Designing a nanobody against CheD

The binder covers a mixed surface on the chemoreceptor glutamine deamidase CheD from Thermodesulfobacterium: a hydrophobic patch of helical leucines and a phenylalanine, a strand where aliphatic and acidic residues alternate, and several neighbouring loops. All structures and outcomes here are computed rather than measured, with each effect on binding read from a predicted complex and the score of its interface.

Target sequence: MKVKVDMGQYQILKDKPVVLTTGFLGSGLAIGVVDKTKTQGGLCCFVLPYKDLDLEIEEGVTIFSGESLIPLFLEEIERSGISWGNAKIVVAGGGVYQNNPDFLNLTEVNLKIVKMMFKRYMIPEDQVIFRVGLNSGVKVEVDLEEKVVKIKIDGKEEKL

Starting nanobody (VHH): QVQLVESGGSLVQPGGSLRLSCAASGRTSGILVMGWFRQAPGKEREFVAAIFVRSGLTNYADSAKGRFTLSRDNTKNTVYLQMNSLKPDDTAVYYCAALEVTRYGLSPGKFQYWGQGTQVTVSS

The predicted pose of the binder on its target:
């Protein structure tokens, strides 16, 4: 069973043999976390860097920035009993596109925000696998049962 | 759906000024960015200026920096492009464009909504 994580949102699930999945991530980034031993983990995706860019697109539905979303995600991962040392942590996405105006290629700033947040929450960078800055959009999946993170690019798949 | 209507295009002399307007209507709550592109005869459409509608953060193409100013009236869902020190090279059709973010994401490289364009001609 697949559970979709919408742009500017996160989900964390426990004791469910499901696959958390993003949609297509152009310039957006995903953070996937899966416990190495228990059937639990989470998936977070965003494209907006700063809190003042948070956008309510309809009543009760907000597209959250990395500044807003990432702390909430990381704190809830910790409250779920997932130890960072016993987790796979993958950051993926952040495609760069030649035909965009430069200011719409948000990957560099979004990646800096991710790294700053990981430092704030004492997540060692050497425990994190980065697959960022490809010339192509990706889909990211977190398989809670297989305990892998999948990155799908142009019909190819990398399991981490 | 979002509709964009430009106005303010005209014939002006070199060194003159012109103000373009773009009014957005319809379901505008998901609009992240509004901006201006232009297309001169025989050339590709090129970016001019854009504004993040909530924060007011602006970005300008090099050709526009120092001469053009983009602003937004939040109460009217309208953006304005003030163009000063106009040159013959600024002659183009100017298009308003809007970029939407949804719960399904942000489409790379594409503004989803476009106006019909307004002609700006800089000529003696």
């Amino acid at each position: 069973m697949k559970v979709k994580v919408d742009m500017g949102q996160y989900q964390i699930l426990k004791d469910k043999p499901v696959v958390l999945t993003t949609g297509f991530l152009g310039s957006g980034l995903a953070i996937g976390v899966v416990d190495k031993t228990k059937t639990q983990g989470g998936l977070c995706c965003f494209v907006l860097p700063y809190k003042d860019l948070d956008l309510e697109i309809e009543e009760g539905v907000t597209i959250f920035s990395g500044e807003s979303l990432i702390p909430l995600f990381l704190e809830e991962i910790e409250r779920s009993g997932i130890s960072w040392g016993n987790a796979k942590i993958v950051v993926a996405g952040g495609g760069v596109y030649q035909n965009n105006p430069d200011f719409l290629n948000l990957t560099e700033v979004n990646l800096k925000i991710v790294k700053m947040m990981f430092k704030r929450y004492m997540i060692p960078e050497d425990q994190v696998i980065f697959r960022v800055g490809l010339n192509s959009g990706v889909k990211v999946e977190v398989d809670l049962e297989e305990k892998v993170v999948k990155i799908k690019i142009d019909g190819k798949e990398e399991k981490l | 759906q979002v509709q964009l209507v430009e106005s303010g295009g005209s014939l002006v002399q070199p060194g003159g000024s012109l103000r373009l307007s773009c009014a957005a209507s319809g379901r505008t709550s998901g609009i992240l960015v509004m901006g201006w592109f232009r297309q001169a005869p025989g050339k590709e459409r090129e970016f001019v200026a854009a504004i993040f509608v909530r924060s007011g953060l602006t970005n300008y193409a090099d050709s526009a920096k120092g001469r053009f100013t983009l602003s937004r009236d939040n109460t009217k869902n309208t953006v304005y492009l003030q163009m000063n020190s106009l040159k013959p090279d600024d002659t183009a059709v100017y298009y308003c464009a809007a970029l939407e973010v949804t719960r399904y994401g942000l489409s790379p490289g594409k503004f989803q909504y476009w106006g019909q364009g307004t002609q700006v001609t800089v000529s003696s």

Numbering is sequential along each chain and follows no antibody scheme. Each variant is made from the best design so far, called the parent sequence, and compared with it.

1. Q: What does S29D, in the binder's CDR1, do? A: Predicted affinity falls. Binder S29 hydrogen-bonds to the backbone of target I57, whereas aspartate loses that bond and only grazes target L55. Binder P108 also shifts from target Y97 to S27. A plausible cost is the new negative charge near a target strand that already carries E56 and E58.

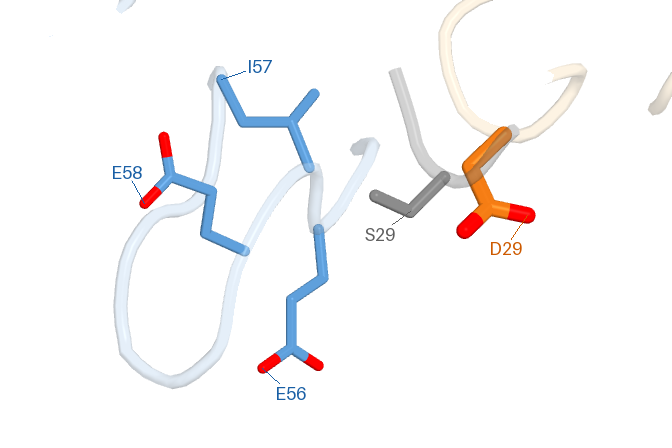
S29D beside target E56, I57 and E58, with the old side chain in gray, the new one in orange and target residues in blue. The close-ups each come from a single predicted structure, whose polar contacts are dashed; the text counts only contacts that most of the models share.

2. Q: How does S29Y+T102M, spanning CDR1 and CDR3, fare? A: It is inferior by the score. Tyrosine trades the serine's hydrogen bond for packing against target I57 and E58. Methionine, like the threonine before it, only brushes target M7 and I63. Binder R103 loses its salt bridge to target E58, which may be the cost, though this variant cannot show which change is responsible.

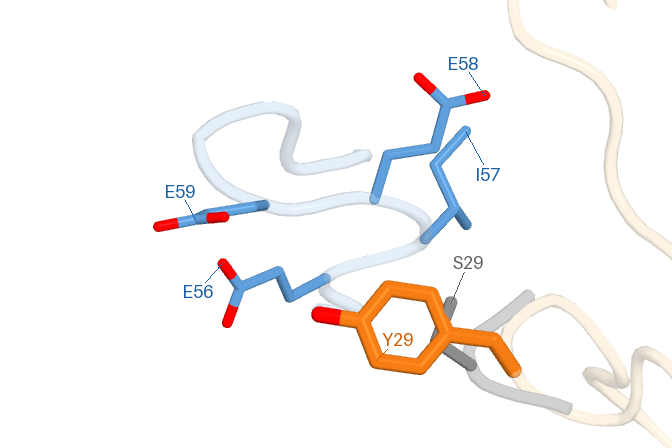
S29Y beside target E56, I57, E58 and E59.

3. Q: What follows from F52Q in CDR2? A: Computed binding goes down. Binder F52 rests against target L53 and F103, while glutamine keeps only a faint contact with L53. Binder R54 gains a hydrogen bond to the backbone of target D54, and binder F111 reaches target F103, but these do not compensate. A polar amide is probably a poor substitute for a ring on this hydrophobic patch.

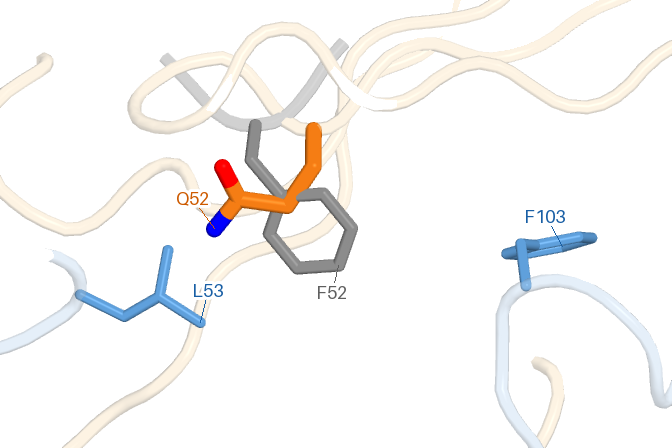
F52Q with target L53 and F103.

4. Q: What about L32N+F111Y, in CDR1 and CDR3? A: The variant is predicted to bind more weakly. Binder L32 lies against target L48, and binder F111 against target L104. Asparagine merely skims target L55, and tyrosine finds no stable partner, although CDR2 picks up contacts with target P49 and L104. Both changes add polarity at hydrophobic contacts, so either could account for the loss.

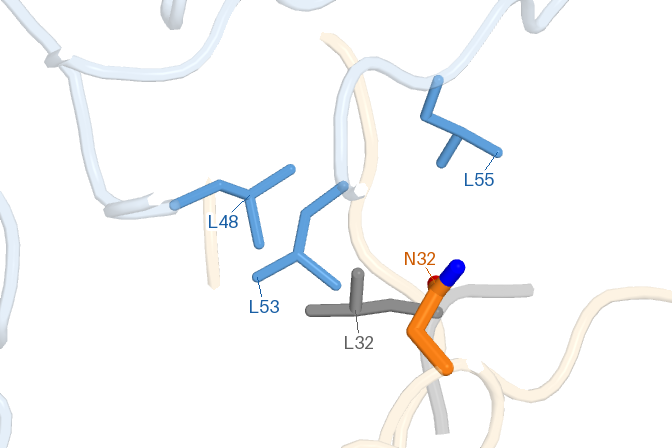
L32N with target L48, L53 and L55.

5. Q: What does the CDR1 change S29Y do alone? A: Predicted affinity is about the same, and the parent sequence stays. Packing against target I57 replaces the hydrogen bond to its backbone, apparently an even trade. This suggests that S29D suffers from more than the lost bond, and that the loss in variant 2 involves T102M, alone or together with the tyrosine.

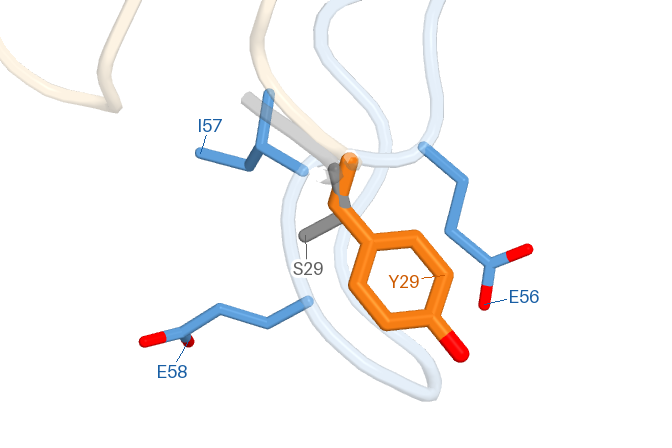
S29Y beside target E56, I57 and E58.

6. Q: How does R54N, in CDR2, compare? A: Computed binding goes up, and R54N enters the parent sequence. Arginine packs against target L55, whereas the shorter, neutral asparagine sits lightly against target D54 and L55. No new bond appears in this model, so the contacts do not explain the gain.

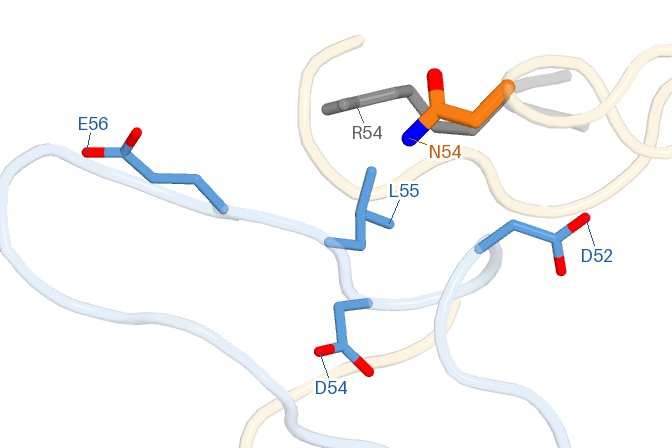
R54N with target D52, D54, L55 and E56.

7. Q: What happens with A50P in CDR2? A: Predicted affinity falls. Proline keeps the alanine's contact with target F103 and adds target L104, which binder V33 now reaches too. Extra packing does not explain a loss. Proline restricts the backbone and removes an amide hydrogen, so the cost may lie in the binder's own structure.

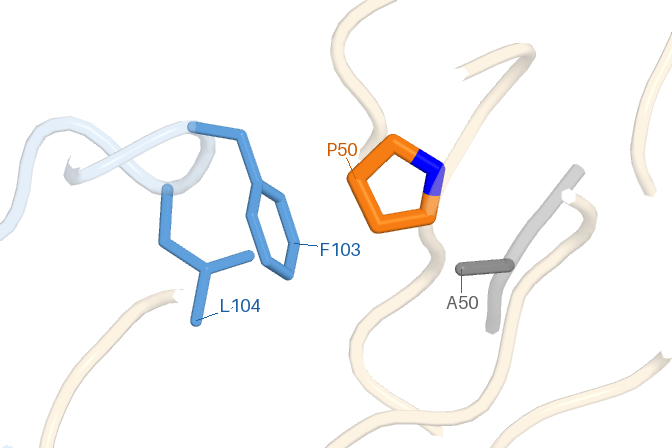
A50P with target F103 and L104.

8. Q: What is the effect of R103A in CDR3? A: Computed binding goes down sharply. Binder R103 packs against target D6 and forms salt bridges with D6 and E58. Alanine retains only the backbone-to-backbone hydrogen bond with target M7. Since that bond survives, the loss points to the long, positive side chain and its acidic partners.

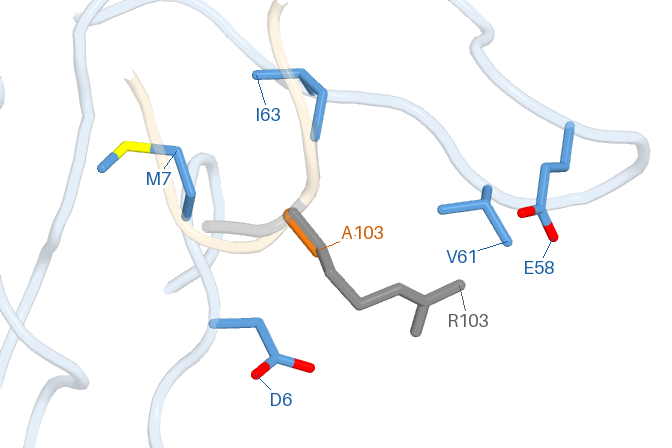
R103A with target D6, M7, E58, V61 and I63.

9. Q: How does G30R+P108E, in CDR1 and CDR3, fare? A: It is superior by the score, and both changes join the parent sequence. Glycine hardly reaches target L55 and I57, while arginine packs against I57. Glutamate keeps the proline's contact with target Y97. Added packing and a positive charge near the acidic strand may help, but neither change is tested alone.

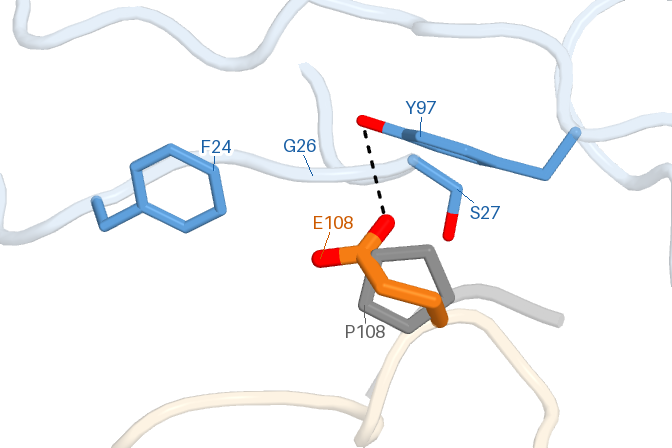
P108E with target F24, G26, S27 and Y97.

10. Q: What comes of F52Y+Y104K, in CDR2 and CDR3? A: This variant is predicted to bind far more weakly. Binder Y52 keeps target L53 but moves from target F103 to L104. Around it, binder V33 and A50 lose target F103 and binder F47 loses target P101, while binder F37 and N59 make new contacts with F103. At binder position 104, both residues only skim target M7 and F24. The added hydroxyl may unsettle the hydrophobic cluster, though the lysine could also contribute.

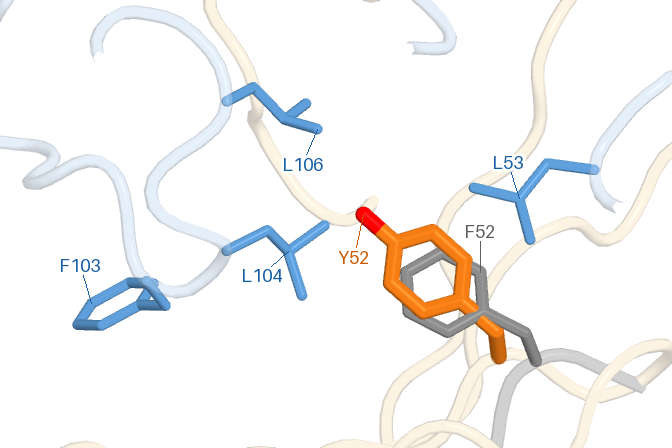
F52Y with target L53, F103, L104 and L106.

11. Q: What do the adjacent CDR3 changes R103E+Y104F do? A: Predicted affinity falls. Glutamate loses the arginine's salt bridge to target E58 and its backbone bond to M7. It pairs with target K4 instead, but sits close to the like charge of D6. Binder F104 engages more than the tyrosine does, packing against target F24 and bonding backbone to backbone with G26. The charge reversal probably outweighs these gains, although the two effects are not separated.

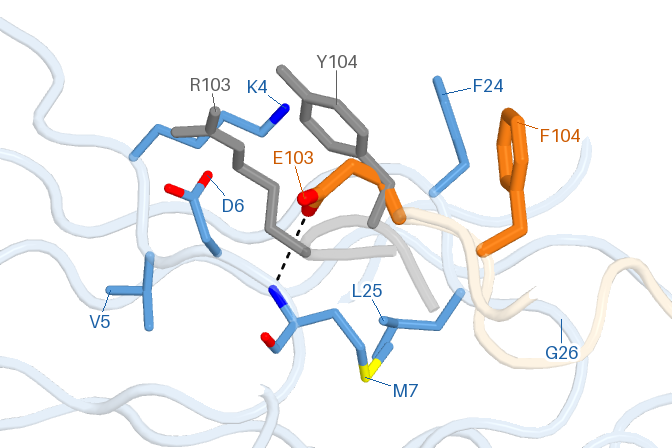
R103E+Y104F, with the old binder laid onto the new pose, near target K4, D6, M7, F24 and G26.

12. Q: What about Q112D, near the end of CDR3? A: The variant is predicted to bind more tightly and becomes the parent sequence. Neither glutamine nor aspartate makes a lasting contact with the target. The neighbouring binder F111 gains packing against target P101, so the effect may be indirect, through the way the loop sits.

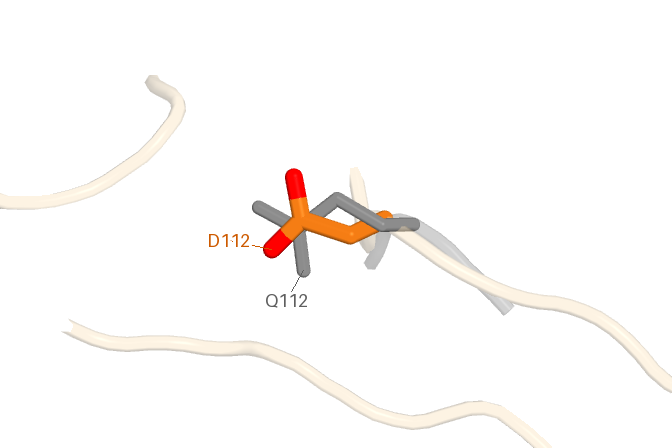
Q112D, with no target residue near enough to be drawn.

13. Q: How does F52D+Y104L, in CDR2 and CDR3, compare? A: It is far inferior by the score. The prediction cannot place the binder reliably, so there are no new contacts to interpret. In the parent sequence, binder F52 lies against target L53 and F103, while binder Y104 only grazes target K4, M7 and F24. A charge on the hydrophobic patch is a likely cause, consistent with F52Q, but Y104L may share the responsibility.

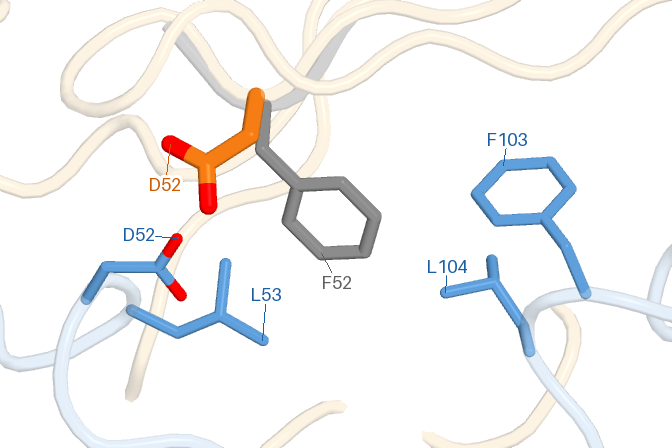
F52D, with the variant laid onto the earlier design's pose, near target D52, L53, F103 and L104.

14. Q: What does R103V do in CDR3? A: Predicted affinity falls steeply. The arginine bridges target D6 and E58, packs against D6 and V61, and bonds to the backbone of M7. Valine retains only a light touch on M7. Binder E108 also loses the packing against target G26 and hydrogen bonds to S27 that it makes in the parent sequence. As with alanine, a short, uncharged side chain seems unable to serve this acidic site.

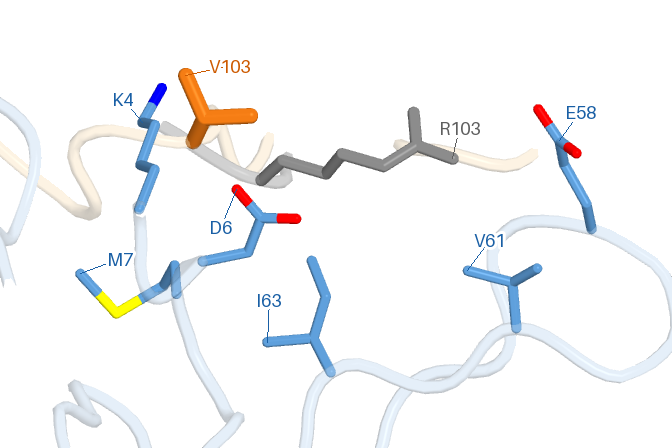
R103V with target K4, D6, M7, E58, V61 and I63.

15. Q: What follows from I31V in CDR1? A: Computed binding is essentially unchanged, so the parent sequence keeps I31. Both side chains just brush target L55, which may be why removing one carbon matters little. Binder R103 loses its packing against target V61 without evident cost.

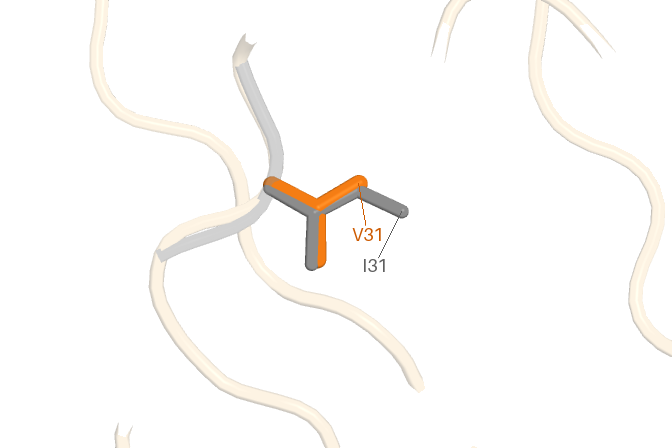
I31V, with no target residue near enough to be drawn.

The best design overall carries G30R+R54N+P108E+Q112D. It is far superior to the starting nanobody by the score, and its interface is predicted with confidence.

Final sequence: QVQLVESGGSLVQPGGSLRLSCAASGRTSRILVMGWFRQAPGKEREFVAAIFVNSGLTNYADSAKGRFTLSRDNTKNTVYLQMNSLKPDDTAVYYCAALEVTRYGLSEGKFDYWGQGTQVTVSS

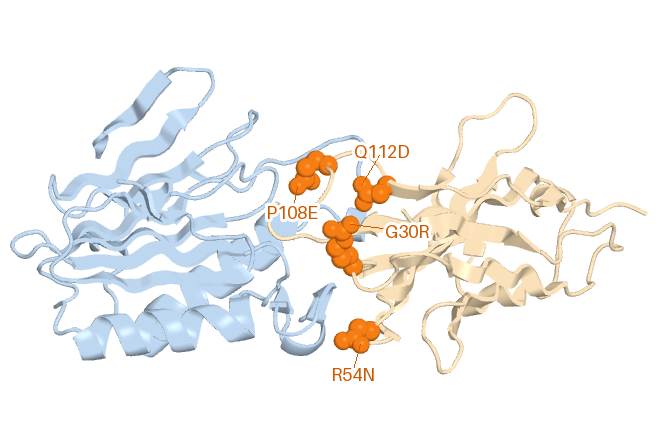
The whole final complex, with the target in pale blue, the binder in pale orange and the side chains that differ from the start as orange spheres.

Against this target, the predictions favor a positive anchor together with a hydrophobic cluster. The anchor is binder R103, long enough to reach target D6 and E58. The cluster gathers binder V33, F47, A50 and F52 around target F103, with binder L99 and F111 on target L104. Phenylalanine is the preferred residue among those tried at binder position 52. Binder L32, V101 and L106 extend the nonpolar contact to target L48, I63 and V47, respectively.

Around these, the predictions favor polar side chains. In the final model, binder R30 rests on target I57, binder N54 hydrogen-bonds to the backbone of target D54, and binder E108 hydrogen-bonds to target S27 and N100, though R30 and E108 are supported only as a pair. Binder D112 appears to help indirectly, and S29Y and I31V are each tolerated.

The changes to avoid in the binder, by the same predictions, are a short or acidic residue at 103, a polar or charged one at 52, aspartate at 29, proline at 50, and added polarity at 32 and 111 together.